The site on this target, a nucleotide modification associated domain-containing protein from Lactobacillus, poses a mixed chemical problem. Its helices present a tryptophan and small nonpolar side chains beside a run of alternating acidic and basic residues, so a binder has to accommodate both greasy and charged surface. The binder here is a nanobody, numbered sequentially along its chain. All structures and binding outcomes are predictions from modeled complexes, not measurements.

Target sequence: MELEVSFKDISNEMTNILEEKNKAYGNSFDLTMDKWGTNVAGARLDDKINRIDGMLKDGNLVKNGESLLDNLFDLSGYSFLLIRYLVNKGVFTEDQVRKYFAVLDNQ

Starting nanobody: QVQLQESGGGLVEAGGSLRLSCLGSGLIDSLIIMGWFRQAPGKEREFVASILQVSGSTNYADSVKGRFTISRDNAKNTVYLQMSSLKPEDTAVYYCAGLDEKDDTVWGQGTQVTVSS

At the outset, binder Ile33, Phe37, Phe47, Ser50, Ala97 and Leu99 surround target Trp36. CDR2 lies against target Asn39, and acidic CDR3 residues pair with target Arg44 and Arg51. Each mutant is compared with the working design, the best one so far.

## A longer acid at 103

Replacing aspartate 103 with glutamate in CDR3 is predicted to be neutral. Both side chains form a salt bridge with target Arg44, whose flexibility probably absorbs the extra methylene. The starting sequence remains the working design.

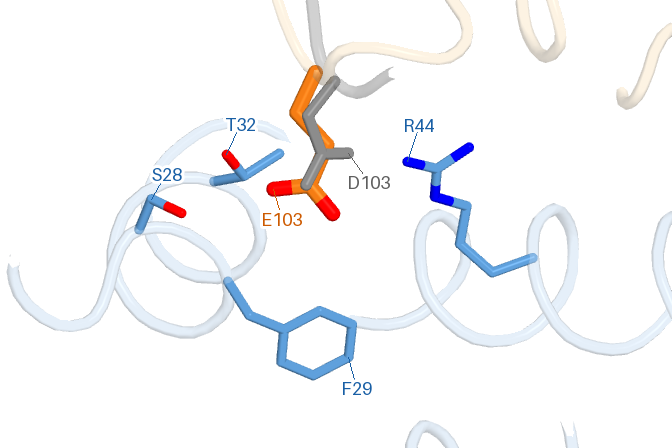
Aspartate 103 to glutamate near target Ser28, Phe29, Thr32 and Arg44, with the old side chain gray, the new one orange and target residues blue. Only one of the repeated predictions is pictured each time, with dashes for its possible hydrogen bonds; the text counts only contacts that most of the models share.

## An acid at 99

The leucine 99 to aspartate mutant, also in CDR3, ranks about the same and is not kept. Leucine packs against target Thr32, Trp36 and Val40. Aspartate retains only Trp36 of these, but hydrogen-bonds to it and pairs with target Lys35. Binder Ile33 also reaches Val40, and Asp103 bonds to Thr32, so the gains plausibly offset the lost packing.

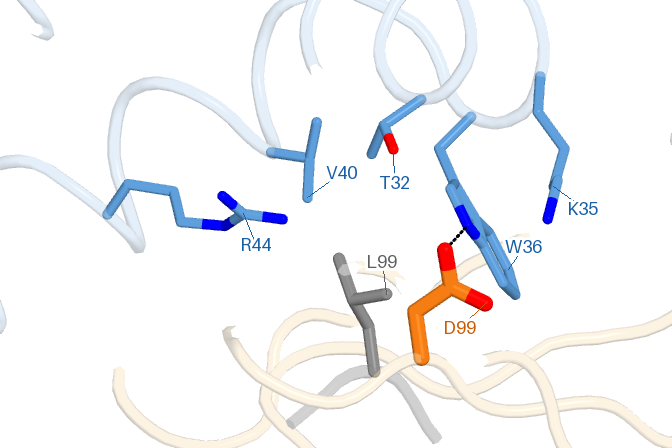
Leucine 99 to aspartate with target Thr32, Lys35, Trp36, Val40 and Arg44.

## An amide at 35

Changing glycine 35 to asparagine in CDR1 is predicted to be deleterious. The glycine only grazes target Trp36, and with asparagine the model finds no reliable binding arrangement. Having no side chain here may be what leaves room for the indole.

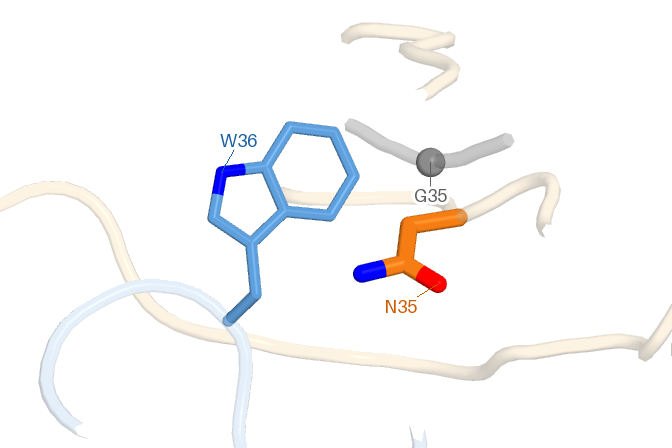
Glycine 35 to asparagine beside target Trp36.

## Positions 35, 57, 98 and 100

This mutant combines glycine 35 to arginine, serine 57 to threonine, glycine 98 to asparagine and aspartate 100 to leucine, and it ranks far worse. Originally both glycines skim target Trp36, Ser57 brushes Asn39, and the Asp100 backbone bonds to Arg44. No dependable complex emerges. Crowding around the tryptophan is a reasonable suspicion, though no single replacement can be blamed.

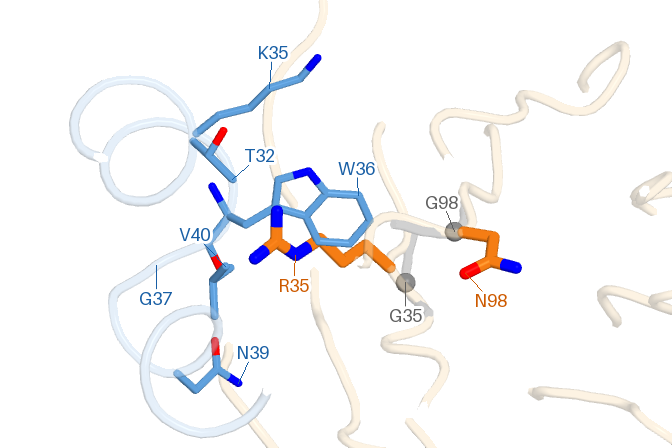
Glycine 35 to arginine and glycine 98 to asparagine, laid onto the earlier pose, with target Thr32, Lys35, Trp36, Gly37, Asn39 and Val40.

## Positions 35, 54, 58 and 101

With glycine 35 to isoleucine, valine 54 to asparagine, threonine 58 to leucine and glutamate 101 to tryptophan, the nanobody is less likely to bind, by the model. Its placement is again uncertain. Val54 and Thr58 had only marginal contacts, whereas filling position 35 and removing the acid that pairs with target Arg51 could each be costly.

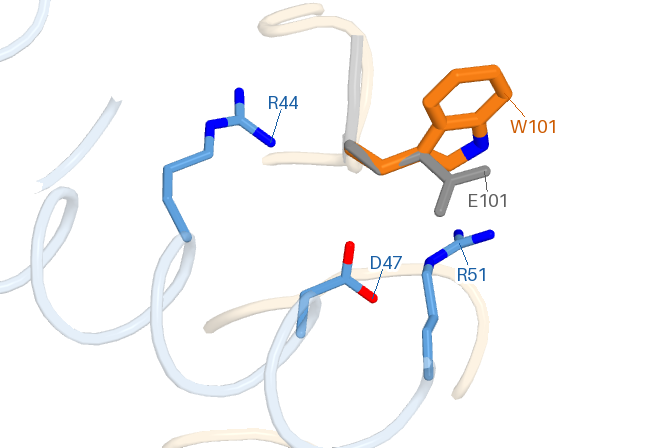
Glutamate 101 to tryptophan near target Arg44, Asp47 and Arg51.

## A hydroxyl at 54

Valine 54 to threonine, in CDR2, is predicted to be tolerated, with no gain. Valine lies at the fringe of target Asp46 and Asn50, and the similarly shaped threonine hydrogen-bonds to Asp46. Such a bond may do little more than replace one to water. Valine stays.

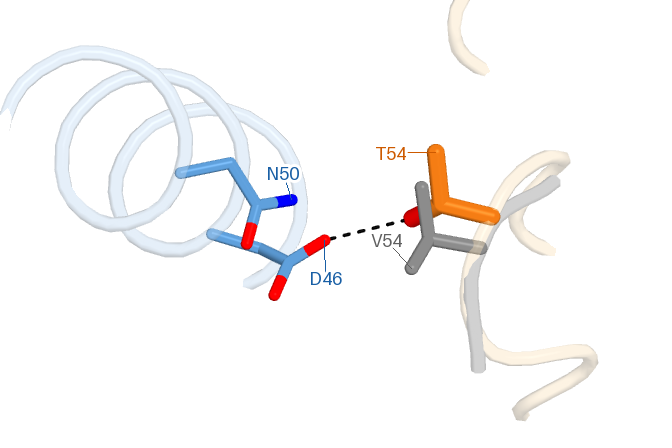
Valine 54 to threonine with target Asp46 and Asn50.

## An aromatic ring at 33

The isoleucine 33 to phenylalanine mutant is predicted to bind better. Where this CDR1 isoleucine touches only target Trp36, the ring extends across Val40 and Ala43 as well, and binder Asn59 gains a hydrogen bond to target Asn39. Fuller coverage of the nonpolar patch is the likely benefit. Phe33 enters the working design.

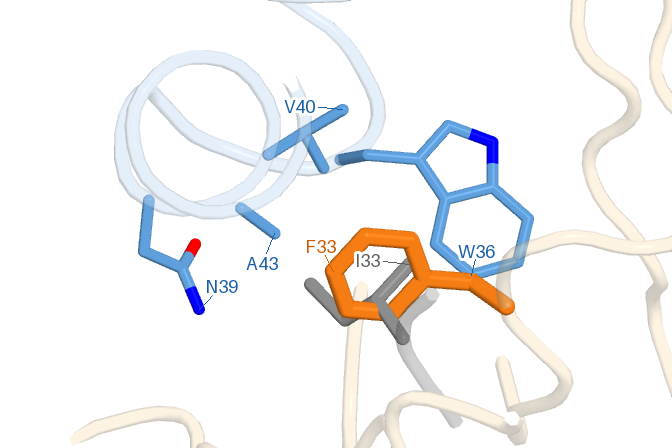
Isoleucine 33 to phenylalanine with target Trp36, Asn39, Val40 and Ala43.

## Branching at 97

Alanine 97 to valine, at the base of CDR3, is predicted to be severely damaging. The alanine methyl rests on target Trp36, and with valine the model cannot place the nanobody convincingly. The fit is apparently too close for a branched side chain, even a hydrophobic one.

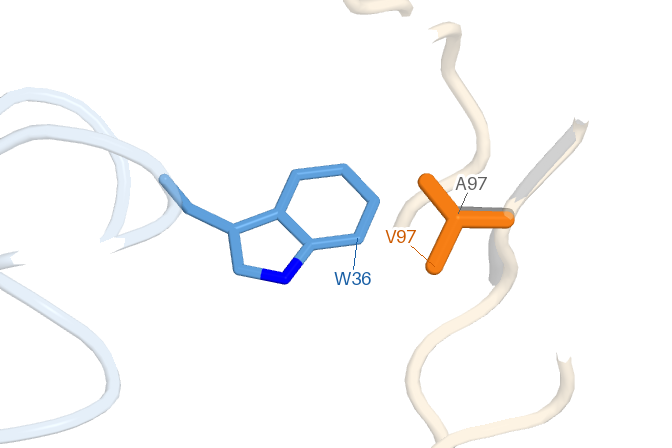
Alanine 97 to valine, laid onto the earlier pose, beside target Trp36.

## An aromatic ring at 101

Exchanging glutamate 101 for phenylalanine gives a mutant that ranks worse. The backbone hydrogen bond to target Arg44 survives, but the salt bridge to Arg51 goes and the ring finds no packing in return. This suggests that the charge is useful here.

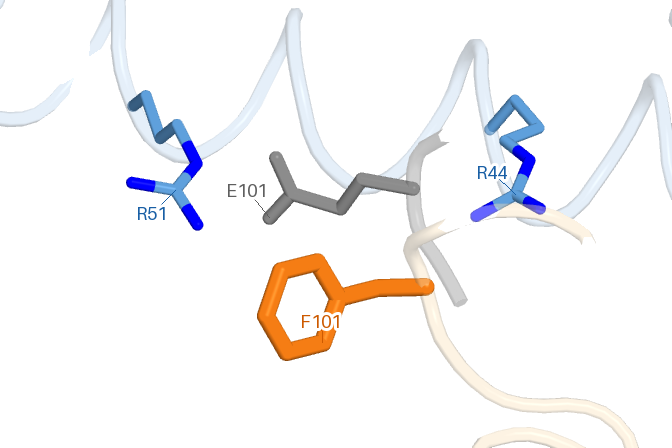
Glutamate 101 to phenylalanine with target Arg44 and Arg51.

## A base at 32

Isoleucine 32 to lysine, in CDR1, is predicted to be deleterious. The isoleucine makes only glancing contact with target Arg44 in the working design, while lysine forms a salt bridge with Asp47. However, the hydrogen bonds from binder Asn59 to Asn39 and from the Asp100 backbone to Arg44 disappear. The new pair seems not to repay that disturbance.

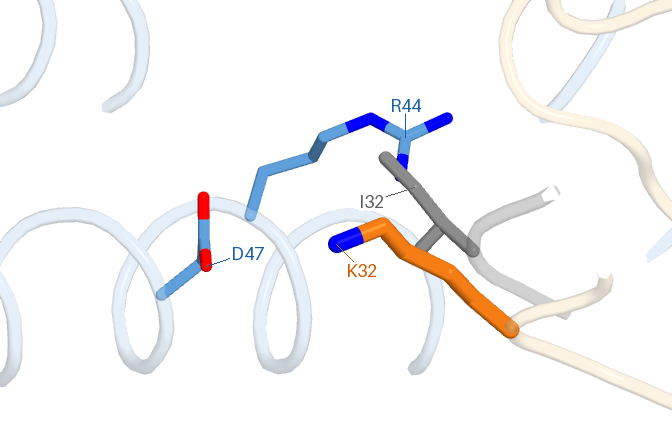
Isoleucine 32 to lysine with target Arg44 and Asp47.

## A phenol at 103

The aspartate 103 to tyrosine mutant is predicted to bind worse. Aspartate touches target Thr32 and pairs with Arg44. Tyrosine packs against target Phe29, Thr32 and Tyr78, with hydrogen bonds to the last two, but Arg44 loses both the salt bridge and its bond to the binder's Asp100 backbone. Engaging that arginine appears to matter more than the added surface.

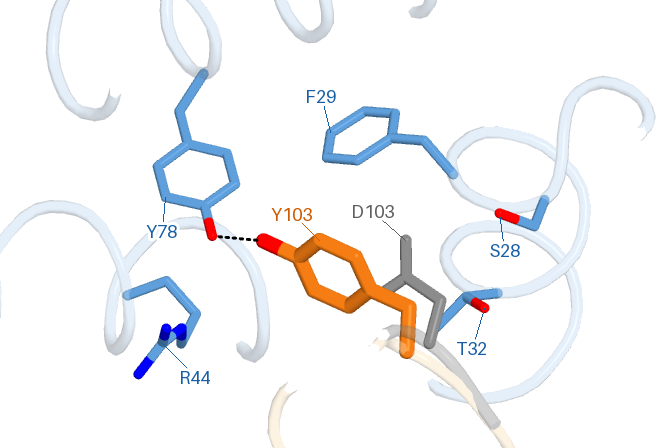
Aspartate 103 to tyrosine with target Ser28, Phe29, Thr32, Arg44 and Tyr78.

## Threonine at 98

With glycine 98 changed to threonine in CDR3, the nanobody ranks far worse. The glycine is only just in contact with target Trp36, and the mutant has no trustworthy docked position. A branched side chain may crowd this spot or distort the loop.

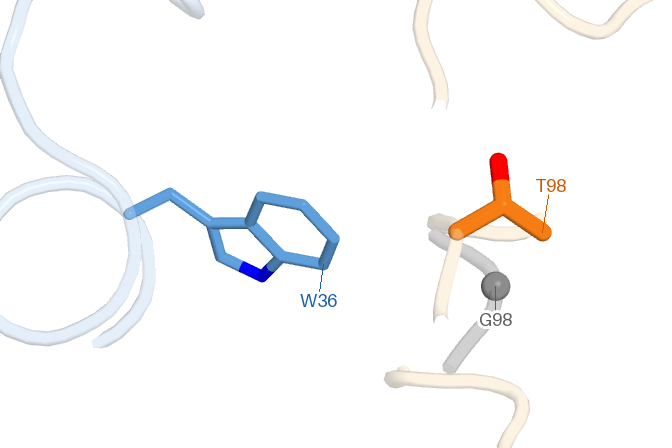
Glycine 98 to threonine beside target Trp36.

## Charge reversal at 103

Aspartate 103 to lysine makes binding less likely, by the model. No convincing complex forms, so new contacts cannot be read. Lysine would put a positive charge where the acid paired with target Arg44, and repulsion fits the pattern here: glutamate is tolerated, while tyrosine and lysine are not.

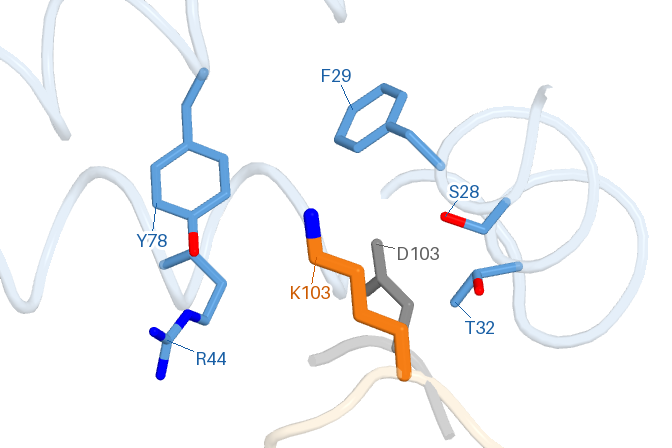
Aspartate 103 to lysine with target Ser28, Phe29, Thr32, Arg44 and Tyr78.

## An amide at 100

Aspartate 100 to asparagine, in CDR3, is predicted to be neutral. This residue bonds to target Arg44 through its backbone, which asparagine does equally, so its charge seems dispensable. Binder Asp103 picks up hydrogen bonds to target Ser28 and Thr32 without improving the ranking, and Asp100 is retained.

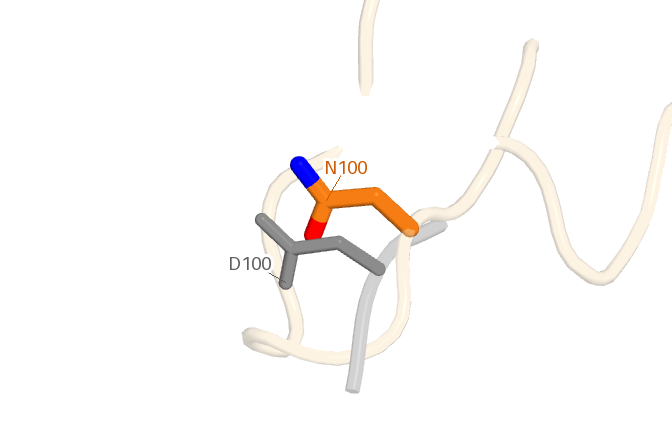
Aspartate 100 to asparagine, with no target residue close enough to be drawn.

## A base at 52

Leucine 52 to arginine, in CDR2, is predicted to be advantageous. Leucine simply leans on target Ala43. Arginine keeps that contact, hydrogen-bonds to the Ala43 backbone, packs against Asp46 and forms salt bridges with Asp46 and Asp47. Its aliphatic stem and charged tip seem well matched to this boundary between nonpolar and acidic surface. Arg52 joins Phe33 in the working design.

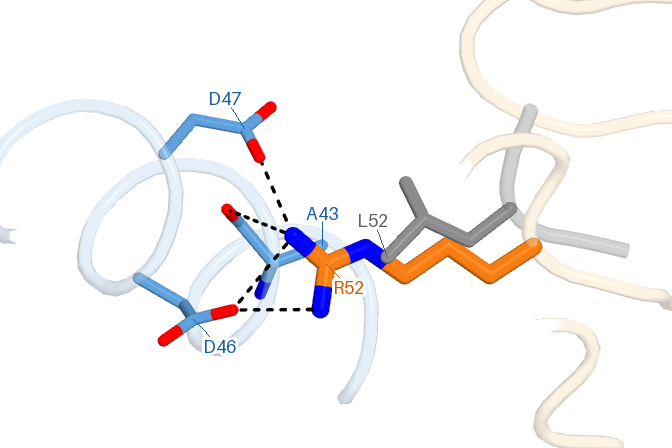
Leucine 52 to arginine with target Ala43, Asp46 and Asp47.

## Positions 33, 34, 52 and 101

Together, phenylalanine 33 to leucine, methionine 34 to arginine, arginine 52 to isoleucine and glutamate 101 to arginine rank worse. Leu33 trades target Ala43 for Asn39, and position 34 stays peripheral. Ile52 packs on target Asn39, Gly42 and Ala43 but cannot pair with the aspartates. Arg101 takes over Asp47, while sitting near the like charge of target Arg51. The rearranged charges may explain the loss, although none is tested alone.

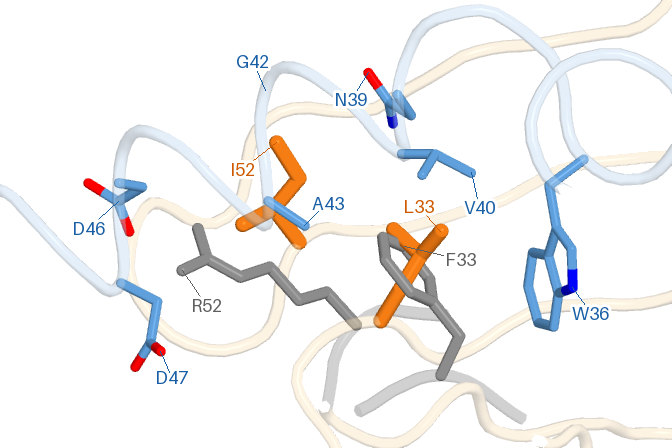
Arginine 52 to isoleucine and phenylalanine 33 to leucine with target Trp36, Asn39, Val40, Gly42, Ala43, Asp46 and Asp47.

## Positions 33, 52, 99 and 105

The mutant carrying phenylalanine 33 to aspartate, arginine 52 to valine, leucine 99 to methionine and threonine 105 to glutamate is predicted to bind worse. Met99 preserves the leucine's contacts, and new salt bridges link Asp33 to target Arg44 and Glu105 to target Lys35. Against that, Val52 abandons target Asp46 and Asp47, and position 33 now brings a carboxylate onto the nonpolar patch. Either could outweigh the gains.

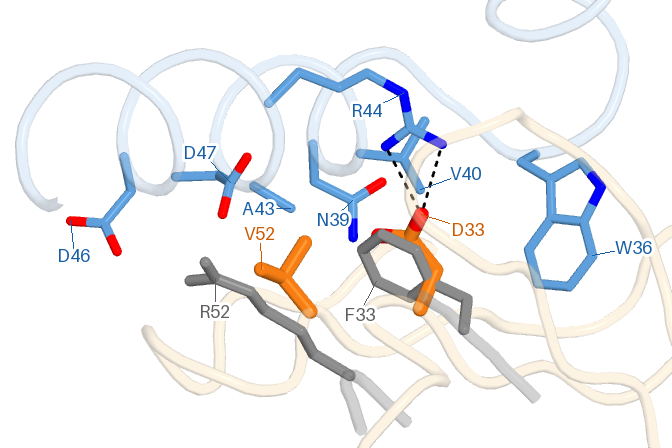
Phenylalanine 33 to aspartate and arginine 52 to valine with target Trp36, Asn39, Val40, Ala43, Arg44, Asp46 and Asp47.

## Positions 33, 57, 59 and 98

Combining phenylalanine 33 to isoleucine, serine 57 to glycine, asparagine 59 to aspartate and glycine 98 to alanine is predicted to be beneficial. The restored Ile33 now spans target Trp36, Asn39, Val40 and Ala43. The Gly57 backbone hydrogen-bonds to Asn39, while Asp59 touches it without the former bond, and Ala98 still only skims Trp36. Binder Ile32 settles against Ala43, Arg44 and Asp47, as Arg52 gives up several contacts, including its bridge to Asp47. The interface seems to reseat as a whole, so credit cannot be divided. All four replacements are carried forward.

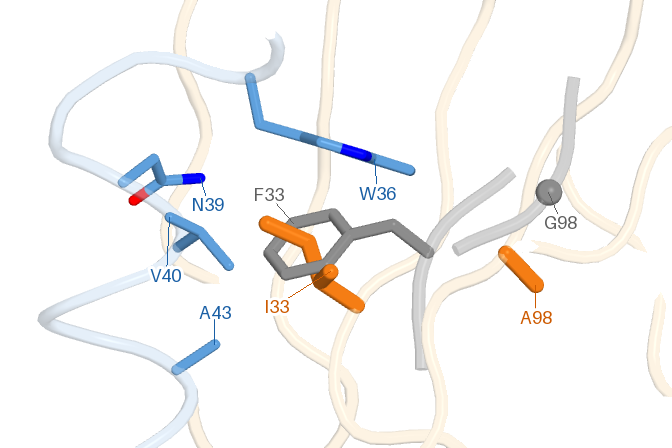
Phenylalanine 33 to isoleucine and glycine 98 to alanine with target Trp36, Asn39, Val40 and Ala43.

## Positions 32, 55, 59 and 98

With isoleucine 32 to glutamine, serine 55 to asparagine, aspartate 59 to isoleucine and alanine 98 to leucine, the mutant is much less likely to bind, by the model. Gln32 loses the packing on target Ala43, Arg44 and Asp47. Asn55 loses the serine's hydrogen bond to Asp46, and binder Val54 lifts off Asp46 and Asn50. Ile59 and Leu98 contact much as their predecessors did, and new contacts from binder Leu31 and Asp100 apparently do not compensate. Bulk at 98 may contribute, but the causes are not separable.

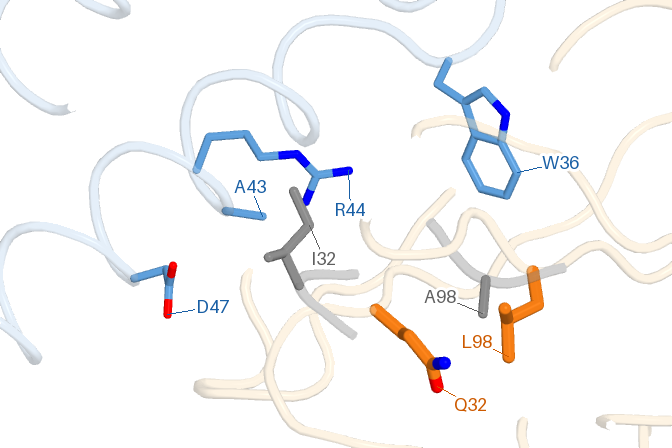
Isoleucine 32 to glutamine and alanine 98 to leucine with target Trp36, Ala43, Arg44 and Asp47.

## The resulting design

The best design overall is: QVQLQESGGGLVEAGGSLRLSCLGSGLIDSLIIMGWFRQAPGKEREFVASIRQVSGGTDYADSVKGRFTISRDNAKNTVYLQMSSLKPEDTAVYYCAALDEKDDTVWGQGTQVTVSS

It differs from the start by leucine 52 to arginine, serine 57 to glycine, asparagine 59 to aspartate and glycine 98 to alanine. It ranks far better than the start, with moderate confidence in its modeled interface.

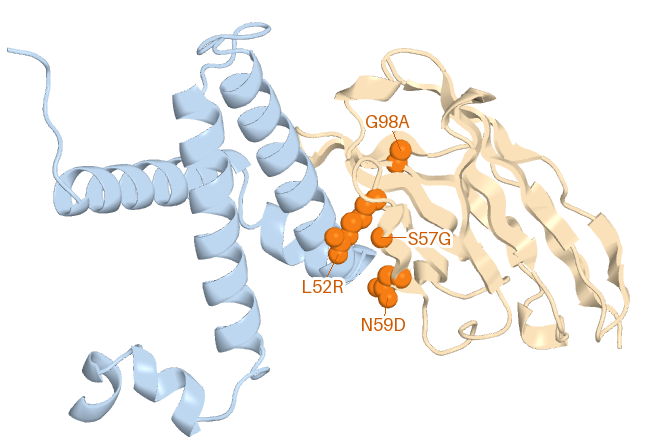
The whole final complex, with the target pale blue, the binder pale orange and side chains that differ from the start as orange spheres.

## What this target wants

The predictions favor a close, largely nonpolar seat for target Trp36, formed by binder Phe37, Phe47, Ser50, Ala97, Leu99 and a hydrophobic residue at 33, either isoleucine or phenylalanine depending on its neighbors. The residues closest around it should stay small: glycine at 35, alanine at 97, and glycine or alanine at 98. Position 99 is more forgiving and accepts an acid that reaches target Lys35.

Around that seat, the model prefers arginine at 52 facing target Asp46, glutamate at 101 facing Arg51, and either acid at 103 facing Arg44. Ile32 supplies packing, while CDR2 hydrogen-bonds to target Asn39 and Asp46. The changes to avoid are added bulk beside the tryptophan, lysine at 32, and giving up those charge pairs for extra surface, since additional contacts alone do not reliably improve predicted binding.